# Side-chain replacements in a minibinder against a tetratricopeptide repeat protein

The target is a tetratricopeptide repeat protein from Bacteroidota, or possibly one domain of it.

Target sequence: MKKILTTVLALTLLGGVKTWAQSYEAPKDYHFNNHEDYTKYEGEIVKTADWLMKTPWGAEPAKTEAATQFLLVWAQGTPDVVIELKQVIMDLSDANPQLGFIYMAQFSKYAIQHKADFDKTKANMVALRAVIAKYNMEPTHKRDGDIERLIELDKNNKLESWVSQTFESN

Its site is largely helical. It combines the nonpolar L72, V73, L85, M90, P97, F101 and M104 with the polar T68, Q69, Q76 and Q87 and the acidic E65, D91 and D94. The binder is a 73-residue helical miniprotein.

Starting binder: MPKVSIEKSDTPEYKKAEKKYNRILKRLKKKKKKAGGVTPEIASEILEILQNMKSKIERKFGFLLIAQILSKN

Predicted starting complex, target first:
């Protein structure tokens, strides 16, 4: 029984992050036939983004699949949000695939909440900081040099200029 | 506008992944066009495909697939 107490202490420290957002379930019976249908589900997209951010990887596999399906269907069809998965975003996701969906969800949340003052640089700053935060929060993440470089850019106050140049149109 | 791409390589691993990606993309674009967009069934298929991509090059092609399907064009 020599290591049981140490294991229990470590699990207790990690388990203290559950919140009300973890009881949320993304919709499964949505139908998108017109612009208004997409707008109607924007509140659920914001909740889904918050839920994906807070839910530990592997904890809720069925709910995570449903959330990611909902996000993909909505993001492709909505007339109000255009998500560009540039090469740099794909590189952030190849070691930790879940981070690609964190980016898409958080970009969408920003866009929904800033329709009147949408700024592509700010949208990407929010989304990439969420990716960095999620990477750091997840004890099972795979080390990714591309994410570590973004962490250094942000630490040195250079992330915004990098984002502006990287996501500059055309 | 910037095009999403993966750096070309002559390795067998790259060529195999690229060939698989091209077949999957063609099939999913046909389904998307027939359905009038990405349905939950198409999204489920994309997620299953991504889950089965284990190497870094395969996962890069998996996210390229998502980028192409997400496109409004």
């Amino acid at each position: 029984m020599k290591k049981i107490l140490t294991t229990v202490l470590a699990l207790t420290l990690l388990g203290g992050v559950k919140t009300w957002a973890q009881s949320y379930e993304a919709p499964k019976d949505y139908h998108f036939n017109n612009h208004e249908d997409y707008t109607k589900y924007e509140g659920e997209i914001v909740k889904t983004a918050d839920w994906l951010m807070k839910t530990p990887w592997g904890a809720e596999p069925a709910k995570t699949e449903a959330a990611t399906q909902f996000l993909l269907v909505w993001a492709q069809g909505t007339p109000d949000v255009v998500i560009e998965l540039k090469q740099v975003i794909m590189d952030l996701s190849d070691a930790n695939p879940q981070l690609g969906f964190i980016y898409m969800a958080q970009f969408s949340k920003y866009a929904i909440q800033h329709k009147a003052d949408f700024d592509k640089t700010k949208a990407n700053m929010v989304a990439l900081r969420a990716v960095i935060a999620k990477y750091n929060m997840e004890p099972t993440h795979k080390r990714d040099g591309d994410i570590e470089r973004l962490i250094e850019l942000d630490k040195n106050n250079k992330l915004e200029s990098w984002v502006s140049q990287t996501f500059e149109s055309n | 506008m910037p095009k999403v791409s993966i750096e070309k390589s002559d390795t067998p691993e790259y060529k195999k992944a690229e060939k698989k990606y091209n077949r999957i993309l063609k099939r999913l674009k046909k389904k998307k066009k027939k359905a009038g967009g990405v349905t939950p069934e198409i999204a489920s298929e994309i997620l299953e495909i991504l889950q089965n991509m284990k190497s870094k090059i395969e996962r890069k092609f998996g996210f390229l697939l998502i980028a192409q399907i997400l496109s409004k064009n």

All structures and binding outcomes described here are computed, and none is measured. Each candidate carries replacements in the binder and is compared with the parent, the best design up to that point.

## V4P

Binder V4 lies in the N-terminal loop and rests against target M90. With proline there, the candidate is a better predicted binder and becomes the parent. P4 only grazes target L85, Q87 and M90, so direct contacts do not explain the gain. Proline restricts the backbone and may help to set the loop's shape.

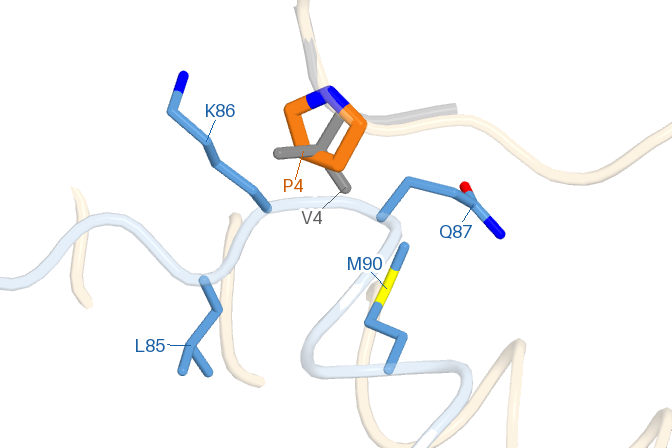
V4P beside target L85, Q87 and M90, with the old side chain gray, the new one orange and target residues blue. Each close-up shows one of several predicted models, with close polar atoms joined by dashes; only those that persist from model to model count as bonds in the text.

## I6V

In the same loop, I6 makes only glancing contact with target Q87. Shortening it to valine is predicted to be harmless but no help, and the parent stays. V6 has no stable target contact, and binder F63, I66 and K72 each lose some packing. The isoleucine probably contributes little in this parent.

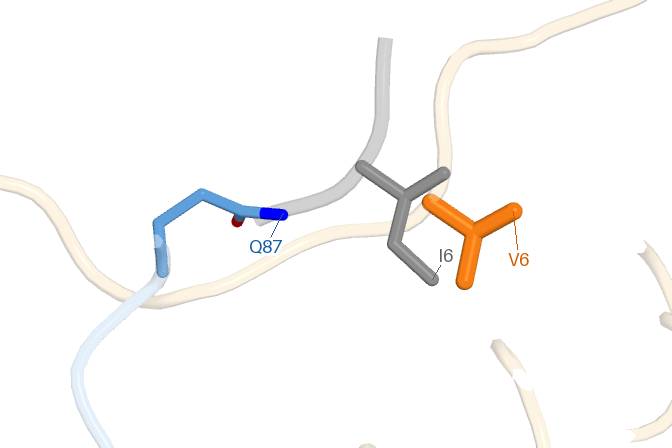
I6V near target Q87.

## A43S and L64E

A43 in binder helix 2 sits against target Q69 and L72, while L64 in helix 3 covers target M90. Replacing them with serine and glutamate is predicted to be severely damaging, and the pair is dropped. No reliable bound arrangement emerges. Polar groups facing leucine and methionine may shed water without finding partners, though neither replacement can be blamed individually.

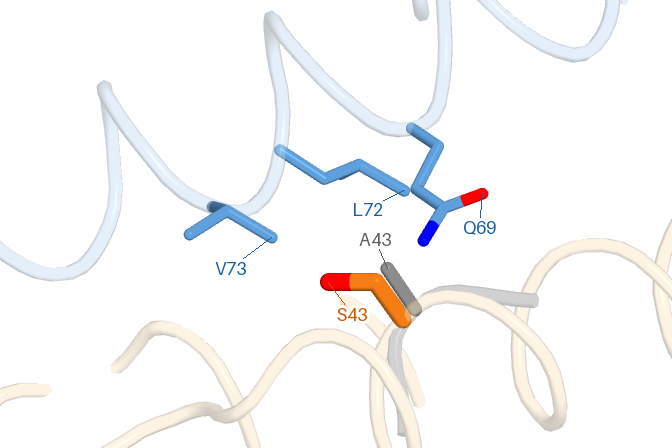
A43S with target Q69, L72 and V73.

## L47M

Binder L47, in helix 2, touches target T68, Q69, L72 and F101. The methionine candidate comes out far behind in the prediction and is discarded. M47 keeps only T68 and F101. A longer, more flexible side chain may fit poorly here, but the lost contacts alone are an uncertain explanation for so large a drop.

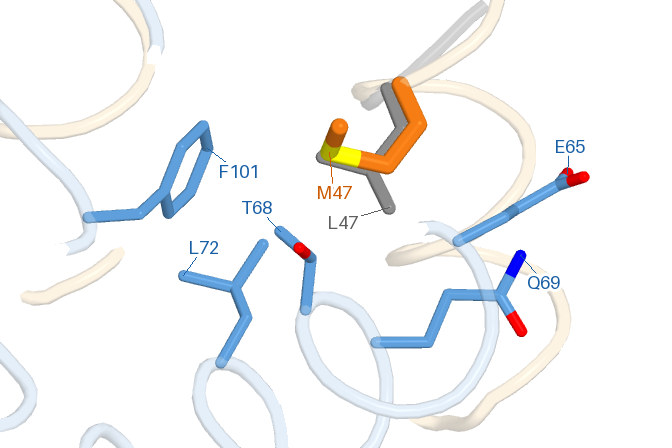
L47M among target E65, T68, Q69, L72 and F101.

## L50Y and K60R

L50 in binder helix 2 contacts target F101, and K60 in helix 3 forms salt bridges with target D91 and D94. Tyrosine and arginine together are predicted to be advantageous, and both enter the parent.

Y50 spans target P97 and F101, while R60 keeps the salt bridges and adds packing against target M90. Binder F63 shifts from target S93, P97 and G100 toward L85 and I89, and binder I6 reaches M90. Both larger side chains plausibly cover more nonpolar surface, but their contributions cannot be separated.

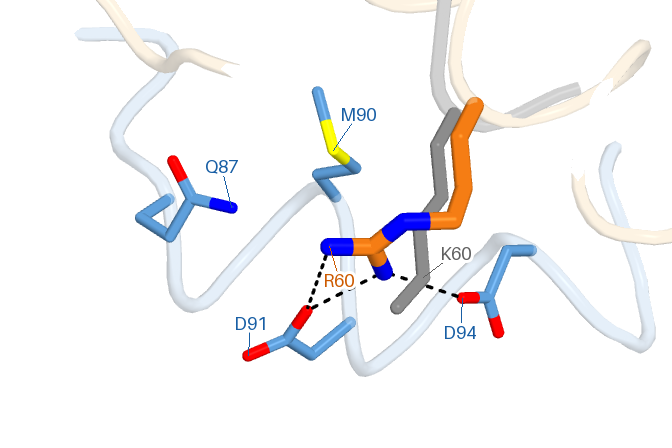
K60R with target Q87, M90, D91 and D94.

## I69T

Binder I69, in helix 3, just brushes target Q76. Threonine leaves predicted binding about the same and is not adopted. T69 has no lasting target contact, and the pose shifts. Binder M1 gains backbone hydrogen bonds to target A75, V81 and I83, while binder S5, I6 and V38 lose contacts. These changes may offset one another.

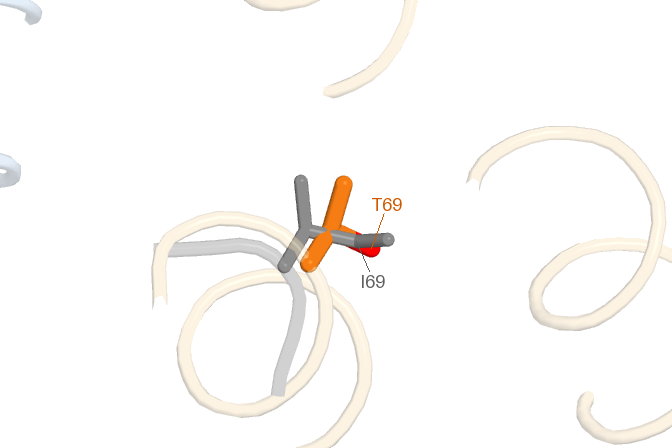
I69T, with the old binder laid onto the new pose and no target residue close enough to draw.

## L47Q and R60H

Binder L47 lies against target T68, Q69, L72 and F101, and binder R60 engages target M90, D91 and D94. With glutamine and histidine in their places, the candidate is a poorer predicted binder, so the parent stands.

Q47 hydrogen-bonds to target Q69 and the E65 backbone but leaves L72 and F101. H60, shorter than arginine and mostly uncharged, holds no steady contact. Losing its salt bridges is a plausible cost, even though binder R59 gains one to D94, and the glutamine may also contribute.

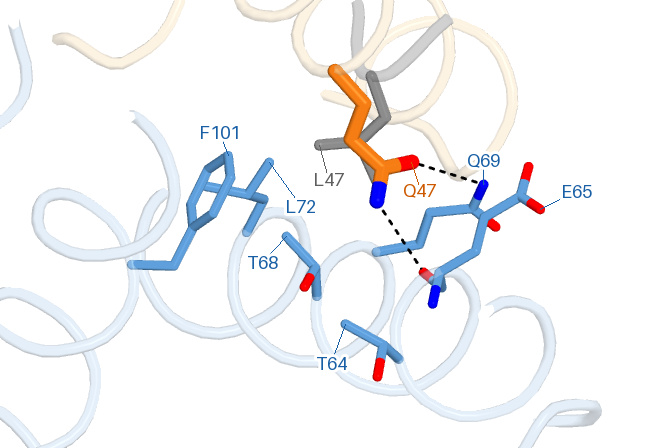
L47Q with target E65, T68, Q69, L72 and F101.

## L47I and L70M

Here L47, with the same contacts, becomes isoleucine, and L70, which meets target L72, Q76 and M104 from helix 3, becomes methionine. The pair comes out ahead in the prediction and is carried forward.

I47 exchanges target F101 for E65, and M70 lies across target L72, A75 and Q76. Binder P40 and S44 gain contacts with target Q69, and binder K72 bonds to the target V81 backbone. The helices may settle more snugly, although the credit belongs to the pair.

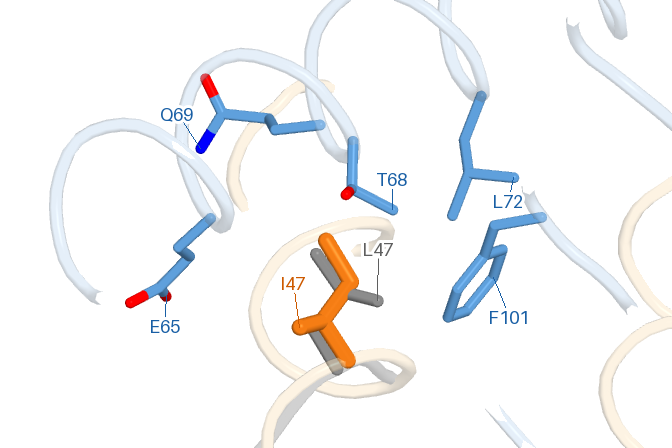
L47I with target E65, T68, Q69, L72 and F101.

## A43Y and M70W

Binder A43 faces target Q69 and L72, and binder M70 contacts target L72, A75 and Q76. Introducing tyrosine and tryptophan is predicted to be very harmful, and neither is retained. The candidate has no dependable docked position. Either large ring, or both, could crowd the area around target L72 and hold the helices away.

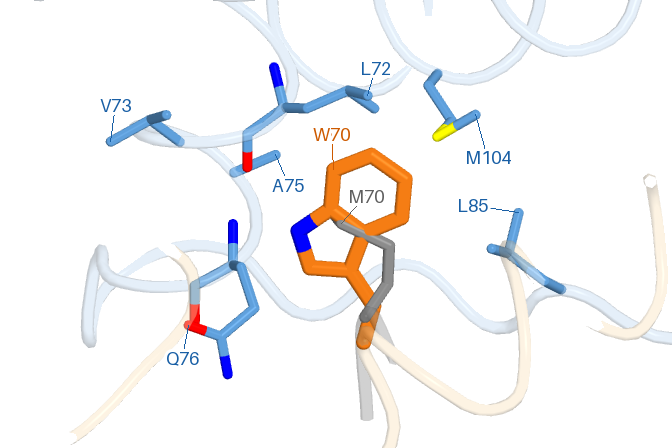
M70W laid onto the earlier design's pose, with target L72, A75, Q76, L85 and M104.

## I66L

In the parent, I66 of binder helix 3 touches target F101. Its isomer leucine is predicted to be helpful and joins the parent. L66 contacts both L85 and F101 of the target, and binder M53 reaches target P97, although binder I47 loses target L72. Branching farther from the backbone probably suits this hydrophobic patch, and leucine also favors a helix.

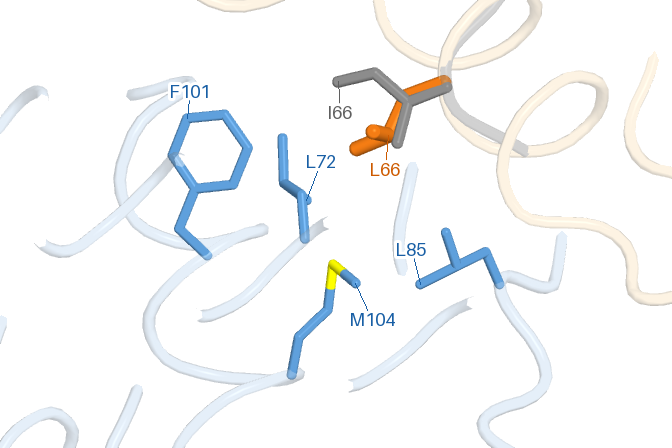
I66L among target L72, L85, F101 and M104.

## A43V and M53Y

Binder A43 contacts target Q69 and L72, while M53, in the loop after helix 2, rests on target P97. The candidate with valine and tyrosine falls behind in the prediction and is set aside.

V43 adds target T68, but Y53 has no consistent contact. Binder V38 and P40 lose backbone hydrogen bonds to target Q76 and Q69, respectively. Valine may push the start of helix 2 outward, but the lost P97 contact could matter too.

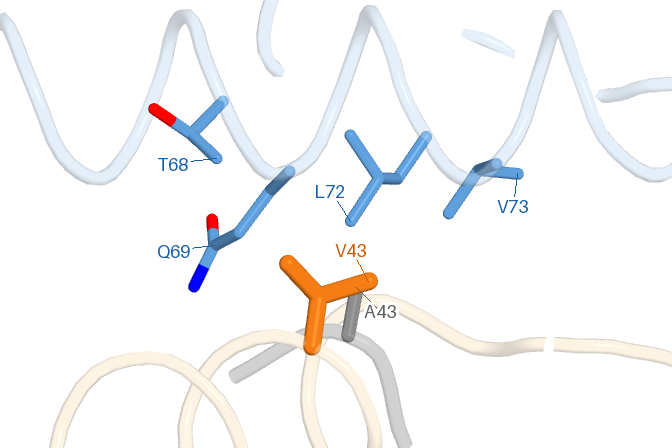
A43V with target T68, Q69, L72 and V73.

## S71P

S71, in the binder's C-terminal loop, hydrogen-bonds through its backbone to target Q76. Proline is predicted to be tolerated without benefit, leaving the parent unchanged. P71 keeps the bond, which suggests that the serine side chain is dispensable. Binder N73 gains a bond to Q76 as binder K72 loses one.

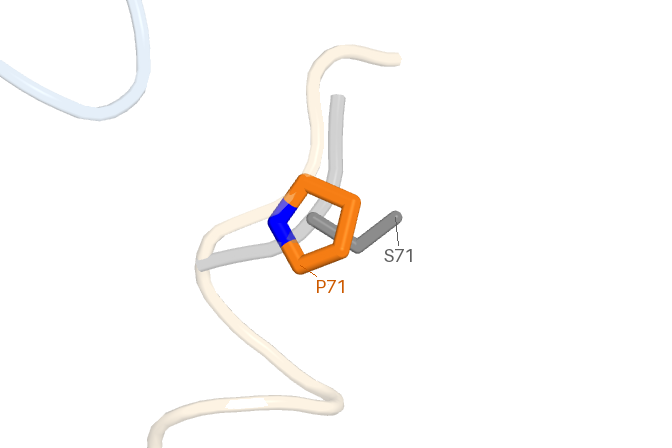
S71P, with no target residue close enough to draw.

## K72E

Binder K72, in the same loop, hydrogen-bonds to the backbone of target A75, Q76, T78 and V81 and lies against V82. Reversing its charge with glutamate makes no clear difference to the prediction and is not kept. E72 merely skims target Q76, while binder M1 and L66 pick up packing. The lysine's bonds may be worth little, perhaps because water competes for them.

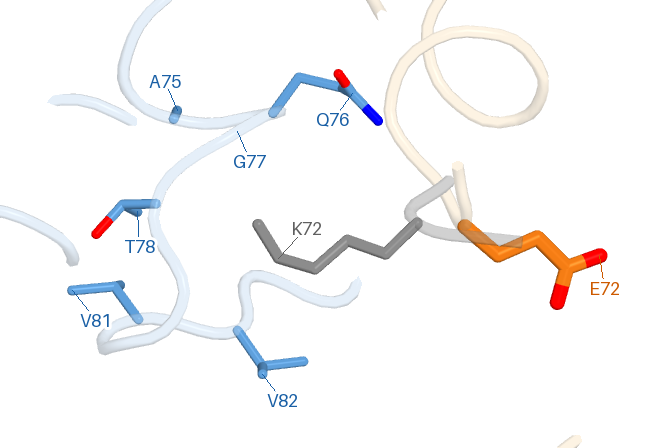
K72E near target A75, Q76, T78, V81 and V82.

## I47L

Binder I47 contacts target E65, T68 and Q69. Restoring leucine comes out level in the prediction, so isoleucine stays. L47 keeps those contacts and regains target F101. This equivalence suggests that L70M supplied the earlier paired gain, though the parent has since changed at position 66.

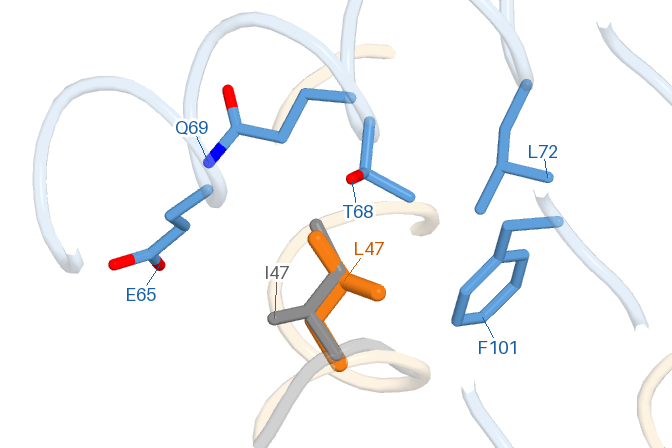
I47L with target E65, T68, Q69, L72 and F101.

## I47T and R59T

Binder I47 meets target E65, T68 and Q69. R59 in helix 3 lies on target D94 and P97 and bonds to the D94 backbone. Threonine at both positions is predicted to be tolerated, with no gain, and is not carried forward.

T47 keeps the packing and hydrogen-bonds to E65 and Q69, possibly offsetting the Q69 contacts that binder P40 and S44 lose. T59 retains the packing without the backbone bond, so arginine appears optional there.

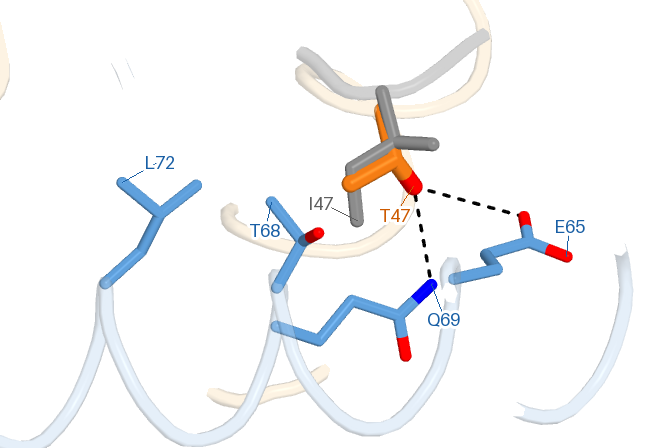
I47T with target E65, T68, Q69 and L72.

## I47V

Valine trims a carbon from binder I47, which touches target E65, T68 and Q69. The replacement is predicted to be harmless, but does not displace the parent. V47 keeps E65 and T68, while it and binder P40 and S44 lose Q69. New contacts between binder Q51 and target E65 may compensate.

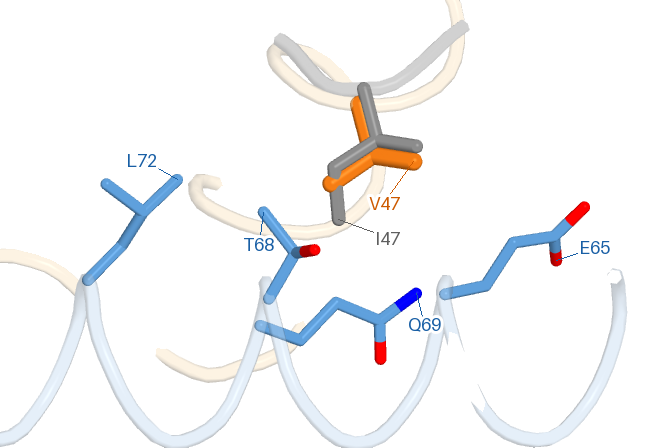
I47V with target E65, T68, Q69 and L72.

## S44V and I47H

In binder helix 2, S44 hydrogen-bonds to target Q69, and I47 contacts target E65, T68 and Q69. With valine and histidine, the candidate is neither a better nor a poorer predicted binder, and the parent remains.

V44 lies against target E65 and Q69, and H47 against target T64, E65 and T68. This packing may balance the lost Q69 hydrogen bonds and the approach of binder E48 to the like-charged E65.

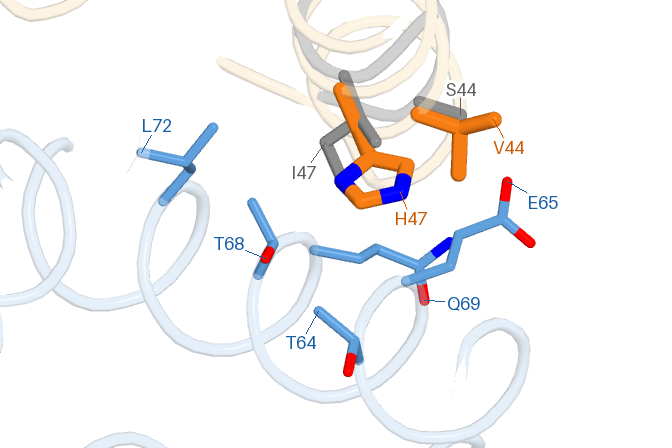
S44V and I47H with target T64, E65, T68, Q69 and L72.

## The resulting design

The best design carries V4P, L47I, L50Y, K60R, I66L and L70M. It is a far better predicted binder than the starting design, and its interface is modelled with confidence.

Final binder: MPKPSIEKSDTPEYKKAEKKYNRILKRLKKKKKKAGGVTPEIASEIIEIYQNMKSKIERRFGFLLLAQIMSKN

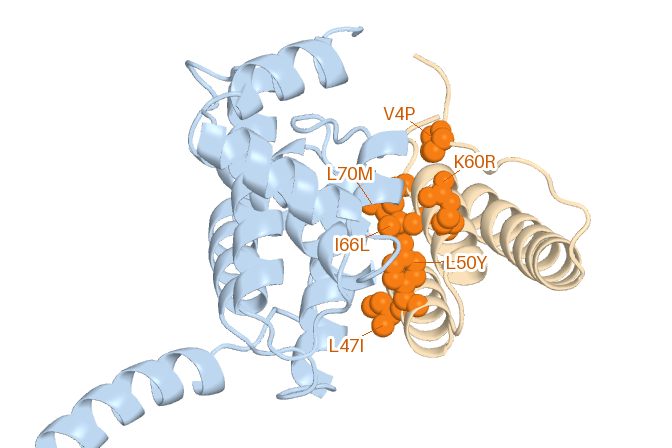
The final complex, with the target pale blue, the binder pale orange and side chains that differ from the start as orange spheres.

## What the predictions favor against this target

The predictions favor a hydrophobic core formed by binder helices 2 and 3. Binder F63, L66, A67 and M70 converge on target L85, with leucine preferred over isoleucine at 66. Binder Y50 covers target P97 and F101. Beside this core, a long, positively charged side chain at 60 pairs with target D91 and D94. Support for Y50, R60 and M70 comes from paired replacements. Proline is preferred to valine at binder position 4.

Binder position 43 appears best left as alanine, since every candidate altering it comes out behind, although each carries a second replacement. Position 47 accepts isoleucine, leucine and valine, and threonine or histidine in the pairs tested. Binder positions 6, 59, 69, 71 and 72 tolerate the replacements tried.

The predictions argue against methionine at 47, glutamine there combined with histidine at 60, polar residues at both 43 and 64, and large aromatic rings at both 43 and 70. Overall, they favor well-fitting nonpolar side chains with the salt bridges preserved, while hydrogen bonds at the edge appear largely exchangeable.